# Designing an antibody against arsenate reductase

The target is a bacterial arsenate reductase, a glutaredoxin-dependent enzyme that converts arsenate to arsenite. The site spans helices, loops and a little strand, mixing hydrophobic and charged residues.

Target sequence: MDKLTVYQKPTCSKCRETLAILRAAKTPFVTVDYFGAPLTVATLRRLVKKLGVSPREILRTGEEIYKQLQLDTKELSDDELIRLMVVYPDLIQRPIIEKGDRAVMGRPPENVKALL

Starting antibody Fv: VH: EVQLVESGGGLVQPGGSLRLSCAASGFILKDFAIHWVRQAPGKGLEWVGLILQFVDYSIYDPKFQDRATISADNSKNTAYLQMNSLRAEDTAVYYCARGYHHSFEYWGQGTLVTVSS VL: DIQMTQSPSSLSASVGDRVTITCRASRDIKDSVNWYQQKPGKAPKVLIYYAHYLAEGVPSRFSGSGSGTDYTLTISSLQPEDFATYYCLQSRSAPGTFGQGTKVEIK

Co-folded model of the target and the binder:
Amino acid sequence: MDKLTVYQKPTCSKCRETLAILRAAKTPFVTVDYFGAPLTVATLRRLVKKLGVSPREILRTGEEIYKQLQLDTKELSDDELIRLMVVYPDLIQRPIIEKGDRAVMGRPPENVKALL
Amino acid sequence: EVQLVESGGGLVQPGGSLRLSCAASGFILKDFAIHWVRQAPGKGLEWVGLILQFVDYSIYDPKFQDRATISADNSKNTAYLQMNSLRAEDTAVYYCARGYHHSFEYWGQGTLVTVSS
Amino acid sequence: DIQMTQSPSSLSASVGDRVTITCRASRDIKDSVNWYQQKPGKAPKVLIYYAHYLAEGVPSRFSGSGSGTDYTLTISSLQPEDFATYYCLQSRSAPGTFGQGTKVEIK
């Protein structure tokens, strides 16, 4: 009924581990490689809402672009952060797994089990 | 249809100043990175800088830092490149481009700036 | 600054040839490389982004490969419209830097 969607970067180890858990559970899912198929502001806003966190909590703080934009010291709104993450998808922590009204961050990958 | 149109090029004396415009249509300029790239006649591409208007942020190649300013006017959906203290080596076609996913997916046609006495 | 060394600077090829163009970055750029095509008198056009992804509307004869510091653009079967100058760009770190360009000429 509700499909699992995995928003991921295919080369990410946590993404691969999360998919392995879903396959072992024989759970149907689709993947979105958001480096090849860019997320919209609307999609990312929806995911952040379902995750139940601020957008700042899903920033990858070790990325070059995080440092170059000085995001550790900038006072940015949630909407501004979401728009930055759409422009610079390197900033988005992954994988994000969406099912119905819920989403989890697959870090650790075992979090996906809450959607099973 | 996404379009970028540069204007404001022309002949300028050494030491002069010029403001180039990049008029955007088909998208909201402030939602994207807007880059300026130039190309001297017969030469390769050279990045000048960018603006992220929605967070009021600009980055420049250091060689332009002291004499270039990239700005935008959201009411006109237009970005600008102001260049001061122009030299002969600044003679180039100047392009603006929309940045998304670290690529320049849409480019304007370019505007020629000639710096000569 | 990250330097991009592109080779060759020019090449001559015939329609149907397989063409390869390389860029080497001065440090690991983690696939943050784009490839552009430019025809005389025209603005550049993106072909490949993030090293491997084909841009919208670009024919499948174009492909990107590589990792780390070494990246390659391949045209599997050169067509008449592919005679142009090609540039790589690293976008890992500002300032973005282009390779010197590769002019692909008709043999």
């Amino acid at each position: 009924m509700d499909k699992l969607t995995v928003y991921q970067k295919p080369t990410c180890s946590k993404c691969r581990e999360t998919l392995a858990i879903l396959r072992a559970a024989k759970t149907p899912f689709v993947t979105v490689d958001y480096f090849g198929a860019p997320l919209t502001v609307a999609t990312l806003r929806r995911l952040v809402k379902k995750l139940g966190v601020s957008p700042r909590e899903i920033l990858r703080t070790g990325e070059e672009i995080y440092k170059q934009l000085q995001l550790d010291t900038k006072e940015l709104s949630d909407d501004e952060l979401i728009r930055l993450m759409v422009v610079y998808p390197d900033l988005i922590q992954r994988p994000i797994i969406e099912k119905g009204d819920r989403a989890v961050m697959g870090r650790p990958p075992e979090n996906v089990k809450a959607l099973l | 249809e996404v379009q970028l149109v540069e204007s404001g090029g022309g002949l300028v004396q050494p030491g002069g100043s010029l403001r180039l415009s990049c008029a955007a249509s088909g998208f909201i300029l402030k939602d994207f990175a807007i880059h300026w790239v130039r190309q001297a006649p017969g030469k390769g591409l050279e990045w000048v800088g960018l603006i992220l208007q929605f967070v009021d942020y600009s980055i420049y190649d250091p060689k332009f830092q002291d004499r270039a300013t990239i700005s935008a006017d959201n009411s006109k959906n237009t970005a600008y490149l102001q260049m001061n203290s122009l030299r002969a080596e600044d003679t180039a076609v100047y392009y603006c481009a929309r940045g998304y996913h670290h690529s320049f997916e849409y480019w304007g046609q370019g505007t020629l700036v000639t710096v000569s006495s | 600054d990250i330097q991009m060394t592109q080779s060759p600077s020019s090449l001559s090829a015939s329609v149907g040839d397989r063409v390869t163009i390389t860029c080497r970055a001065s440090r690991d750029i983690k696939d943050s490389v784009n490839w552009y095509q430019q025809k005389p008198g025209k603005a550049p056009k993106v072909l490949i982004y993030y090293a491997h992804y084909l841009a919208e509307g670009v024919p499948s004869r174009f492909s990107g490969s590589g990792s780390g510091t070494d990246y390659t653009l391949t045209i599997s079967s050169l067509q008449p419209e592919d005679f142009a100058t090609y540039y790589c760009l690293q976008s890992r770190s500002a300032p973005g830097t282009f390779g010197q360009g590769t002019k692909v000429e008709i043999k």

All structures and binding outcomes here are computed, not measured. Numbering is sequential along each chain. Antibody residues are marked heavy or light, and unmarked residues are the target's. The template is the best design so far.

## 1. Is heavy L52->F + heavy Y100->H positive, negative or null for affinity?

Negative, the prediction says. Heavy F52 adds L84 to its contacts with L69 and Y88, but heavy H100 keeps only V87, losing P38, V86 and a hydrogen bond to the L39 backbone. Heavy D31 also loses its salt bridge with R83. Either mutation could be responsible.

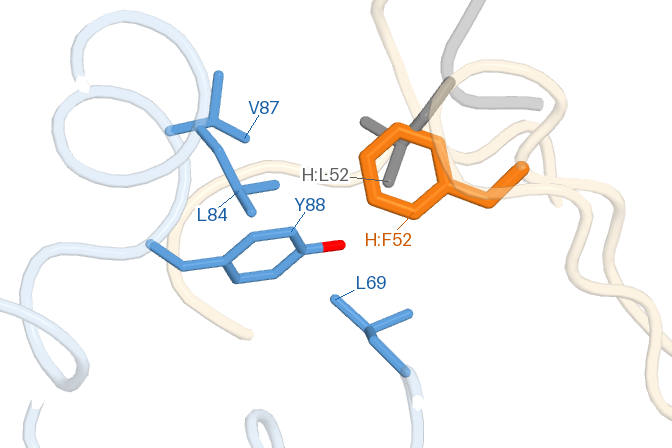
Heavy L52->F beside L69, L84 and Y88, with the old side chain gray, the new one orange and target residues blue. In every panel, a dashed line is a polar contact in that particular model; the discussion ignores those that don't recur across predictions.

## 2. In what direction, if any, would heavy L50->T + light S93->M move binding?

Downward, as modelled. Heavy L50 only grazes Y88, and threonine makes no lasting contact. Methionine lacks the hydroxyl of light S93, and the hydrogen bond to Q68 disappears. Several heavy-chain contacts also go, leaving the cause uncertain.

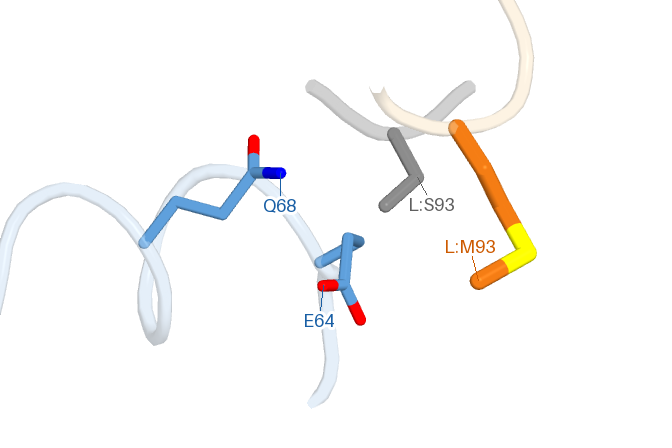
Light S93->M near E64 and Q68.

## 3. Can the heavy F32->Y + light R27->S variant out-bind the template?

No, it is predicted to tie. Neither ring at heavy 32 holds onto the target. Light S27 gives up arginine's salt bridge with E64, suggesting that this charge pair contributes little.

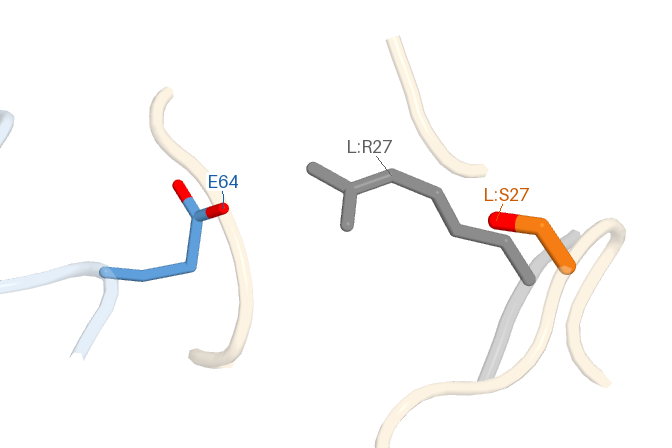
Light R27->S shown with E64.

## 4. What is the call on heavy G99->F + light A94->F: keep, cut or indifferent?

Keep; predicted binding improves, and this becomes the template. Where glycine merely brushes V87, heavy F99 rests against Y88. Light F94 retains alanine's backbone hydrogen bond to Q68 and adds packing against I65, Q68, L69 and Y88. Covering this largely hydrophobic patch plausibly helps, though neither mutation is tested alone.

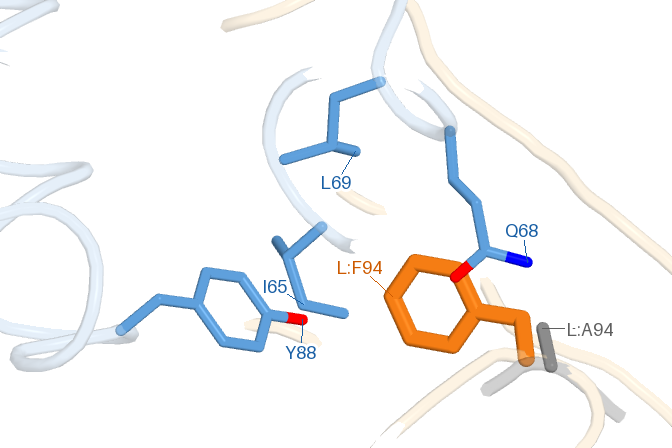
Light A94->F with I65, Q68, L69 and Y88.

## 5. Does light Y50->V + light Y53->D improve binding?

No, computed binding worsens. Light V50 still touches F35 but loses tyrosine's packing and hydrogen bond with K9. Light D53 loses the hydrogen bond to D33 and nearly all packing on D33, F35 and G36. Its negative charge may also repel D33.

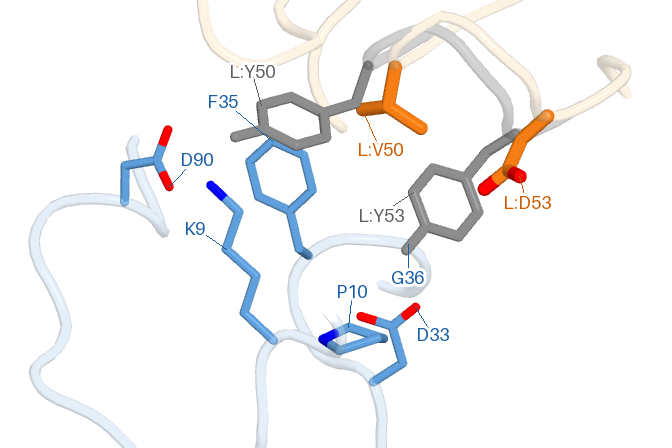
Light Y50->V + light Y53->D near K9, D33, F35 and G36.

## 6. Heavy F99->L + heavy Y100->N: keep or toss, binding-wise?

Either; predicted binding is about level, so the template stays. Heavy L99 lets go of Y88, and heavy N100 of P38, V86 and V87. Both aromatic rings appear dispensable despite their contacts.

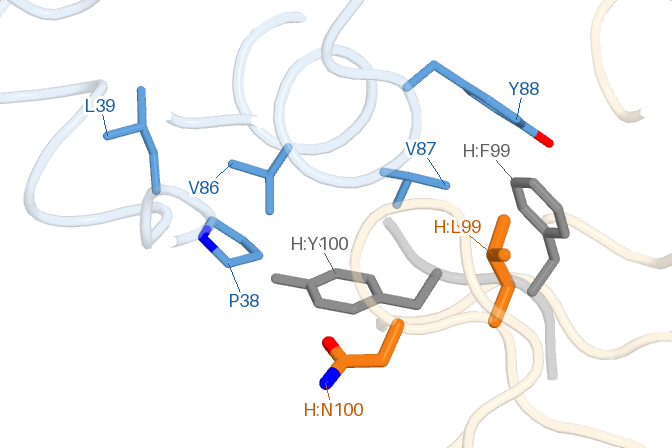
Heavy F99->L + heavy Y100->N with P38, V86, V87 and Y88.

## 7. How does heavy Y57->L + light R27->Q rate for affinity: positive, negative or null?

Most likely null, by prediction. Heavy L57 loses Q68, including a hydrogen bond to its backbone, but keeps L69 and gains K74, perhaps compensating. Removing the light R27 salt bridge with E64 again carries no evident cost.

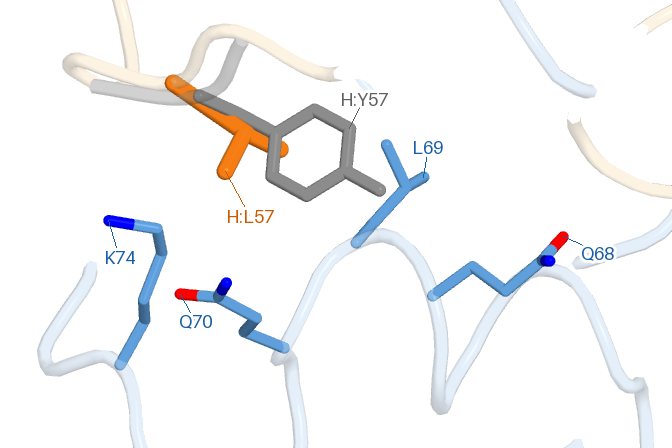
Heavy Y57->L beside Q68, L69 and K74.

## 8. Which way, if any, would heavy D31->Y + light Y50->N move binding?

It is expected to stay put. Heavy Y31 trades a salt bridge with R83 for packing against it. Light N50 keeps F35 and loses K9, just as valine does, which hints that light Y53->D is the costlier mutation in variant 5.

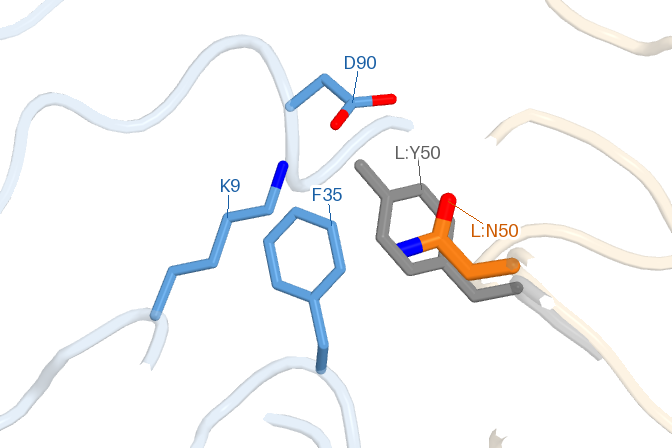
Light Y50->N near K9, F35 and D90.

## 9. Can light S32->N + light Y53->Q out-bind the template?

No, it falls short in the prediction. Light N32, like serine, hardly reaches D90. Light Q53 keeps G36 but loses F35 and D33, hydrogen bond included. The missing tyrosine seems the likelier cause, since flexible glutamine offers no broad ring for packing.

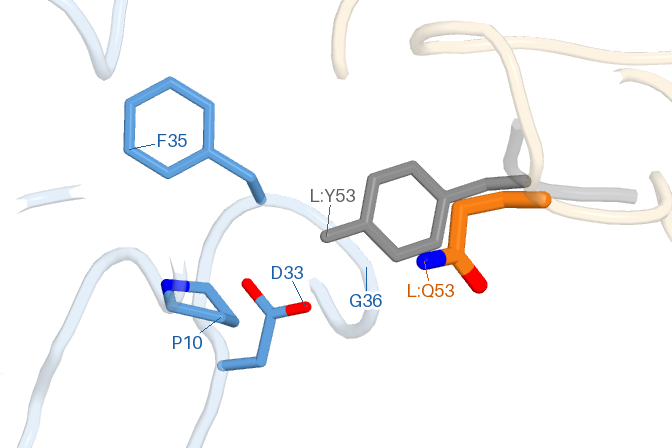
Light Y53->Q with D33, F35 and G36.

## 10. Keep, cut or indifferent on light R92->H + light S93->T?

Indifferent; modelled binding is flat. Light H92 loses arginine's salt bridge with E63 and only skims E64, while light T93 lies against E64 as serine does. Another charge pair looks optional.

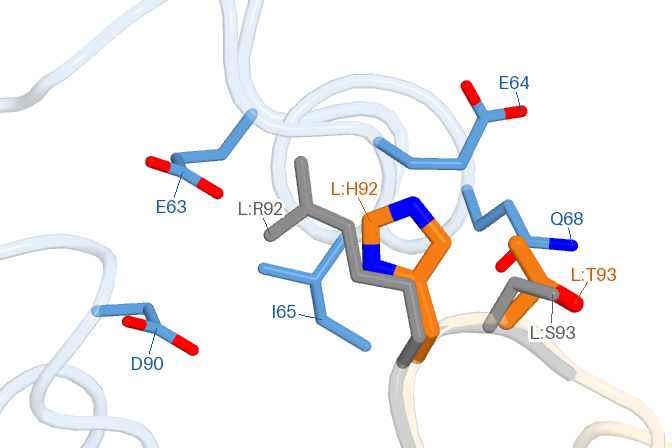
Light R92->H + light S93->T near E63 and E64.

## 11. Does light Y53->F + light F94->R improve binding?

No, it makes predicted binding worse. Lacking the hydroxyl, light F53 keeps F35 and G36 but loses D33. Light R94 still meets I65, Q68 and Y88, yet loses L69 and the backbone hydrogen bond to Q68. Its charge may suit this patch poorly, and both mutations could contribute.

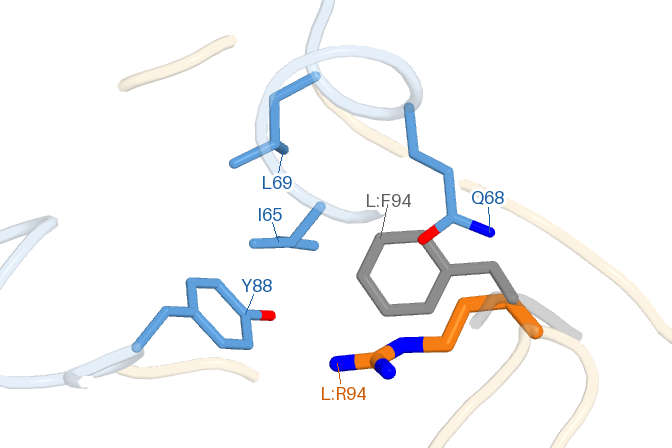
Light F94->R with I65, Q68, L69 and Y88.

## 12. Heavy K30->Y + light S32->H: keep or toss?

Keep; computed binding improves, making this the template. Heavy Y30 just grazes E80, but replacing lysine removes a positive charge near R83. Light H32 packs against and hydrogen-bonds to D90, which serine scarcely reaches. Reduced repulsion, the new bond or both could explain the gain.

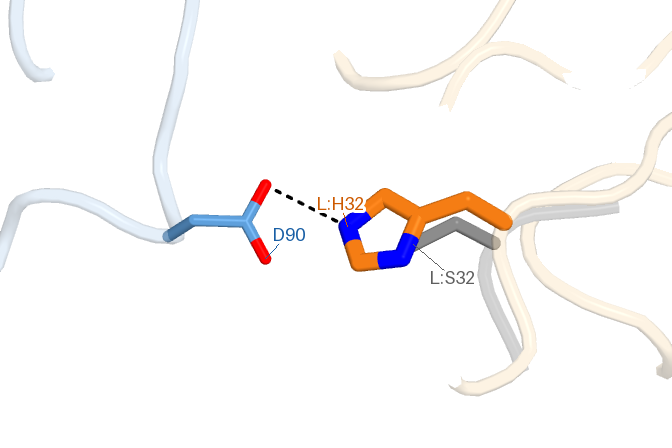
Light S32->H beside D90.

## 13. Is heavy V55->I + heavy Y100->N positive, negative or null for affinity?

Null is the prediction. The larger heavy I55 adds L69 and L76 to its packing on K74 and L84, but heavy 55 and 56 lose their backbone hydrogen bonds to K74. Heavy N100 largely withdraws from P38, V86 and V87. These changes may be minor or may cancel.

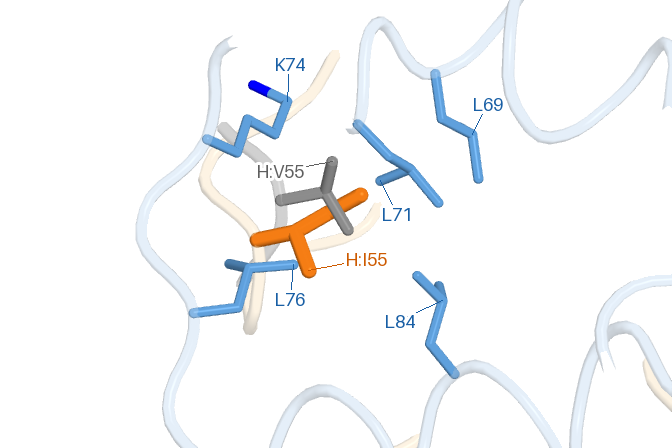
Heavy V55->I among L69, K74, L76 and L84.

## 14. In what direction, if any, would light H32->R + light F94->S move binding?

Downward, as computed. Light R32 replaces histidine's D90 contacts with salt bridges to E63 and D90. Light S94 keeps the backbone hydrogen bond to Q68 but loses packing on I65 and Q68. The new charge pairs apparently cannot make up for the lost rings.

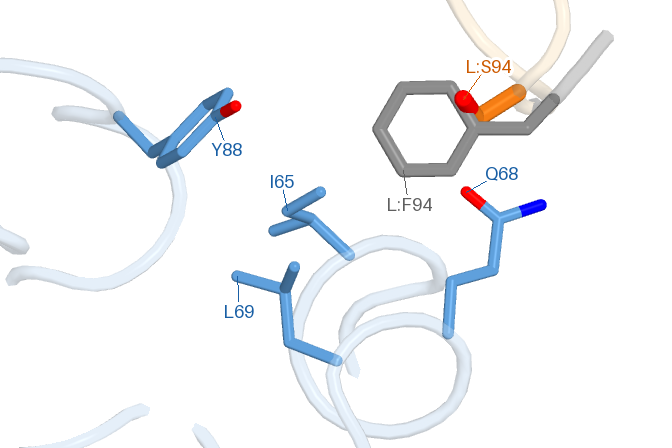
Light F94->S with I65, Q68, L69 and Y88.

## 15. Can heavy D56->Q + heavy H102->Q out-bind the template?

No, it is predicted to fall short. Heavy Q56 loses the backbone hydrogen bond to K74, while heavy Q102 preserves histidine's packing on F35 and P89. Variant 13 loses that bond too and ties, so the contacts do not clearly explain this drop.

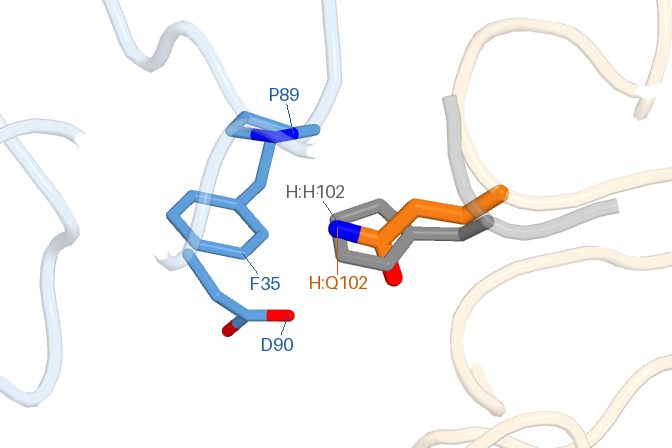
Heavy H102->Q near F35, P89 and D90.

## Which design comes out best?

Variant 12 does, carrying heavy K30->Y + heavy G99->F + light S32->H + light A94->F. Its predicted binding is far better than the starting design's, and its interface is modelled with confidence.

Final sequence: VH: EVQLVESGGGLVQPGGSLRLSCAASGFILYDFAIHWVRQAPGKGLEWVGLILQFVDYSIYDPKFQDRATISADNSKNTAYLQMNSLRAEDTAVYYCARFYHHSFEYWGQGTLVTVSS VL: DIQMTQSPSSLSASVGDRVTITCRASRDIKDHVNWYQQKPGKAPKVLIYYAHYLAEGVPSRFSGSGSGTDYTLTISSLQPEDFATYYCLQSRSFPGTFGQGTKVEIK

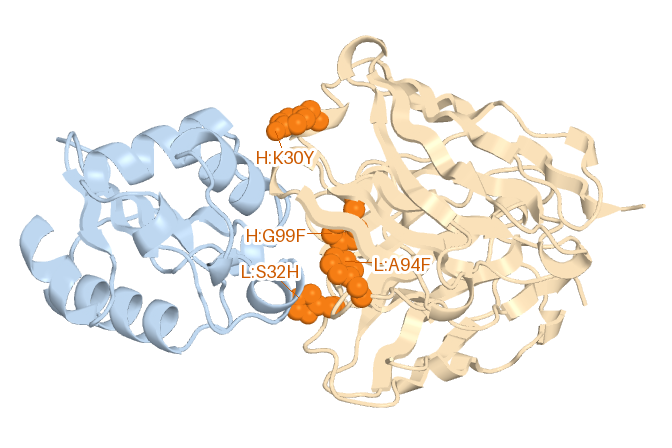
The final complex, with the target pale blue, the antibody pale orange and side chains that differ from the start as orange spheres.

## What does this target want from a binder?

Because mutations come in pairs, individual preferences are inferences. The predictions favor a hydrophobic ring at light 94 against I65 and Q68, and tyrosine at light 53 to cover F35 and G36 while bonding to D33. They also favor histidine at light 32 beside D90, together with uncharged tyrosine at heavy 30.

Heavy F54 against E80, R83 and L84, and heavy H101 against F35, P38 and P89, also support the modelled interface, though neither is varied. Heavy 31, 55, 57, 99 and 100 and light 27, 50 and 92 each tolerate at least one replacement.

The predictions argue against replacing light Y53, putting a small polar or charged residue at light 94, or counting on salt bridges to stand in for close packing.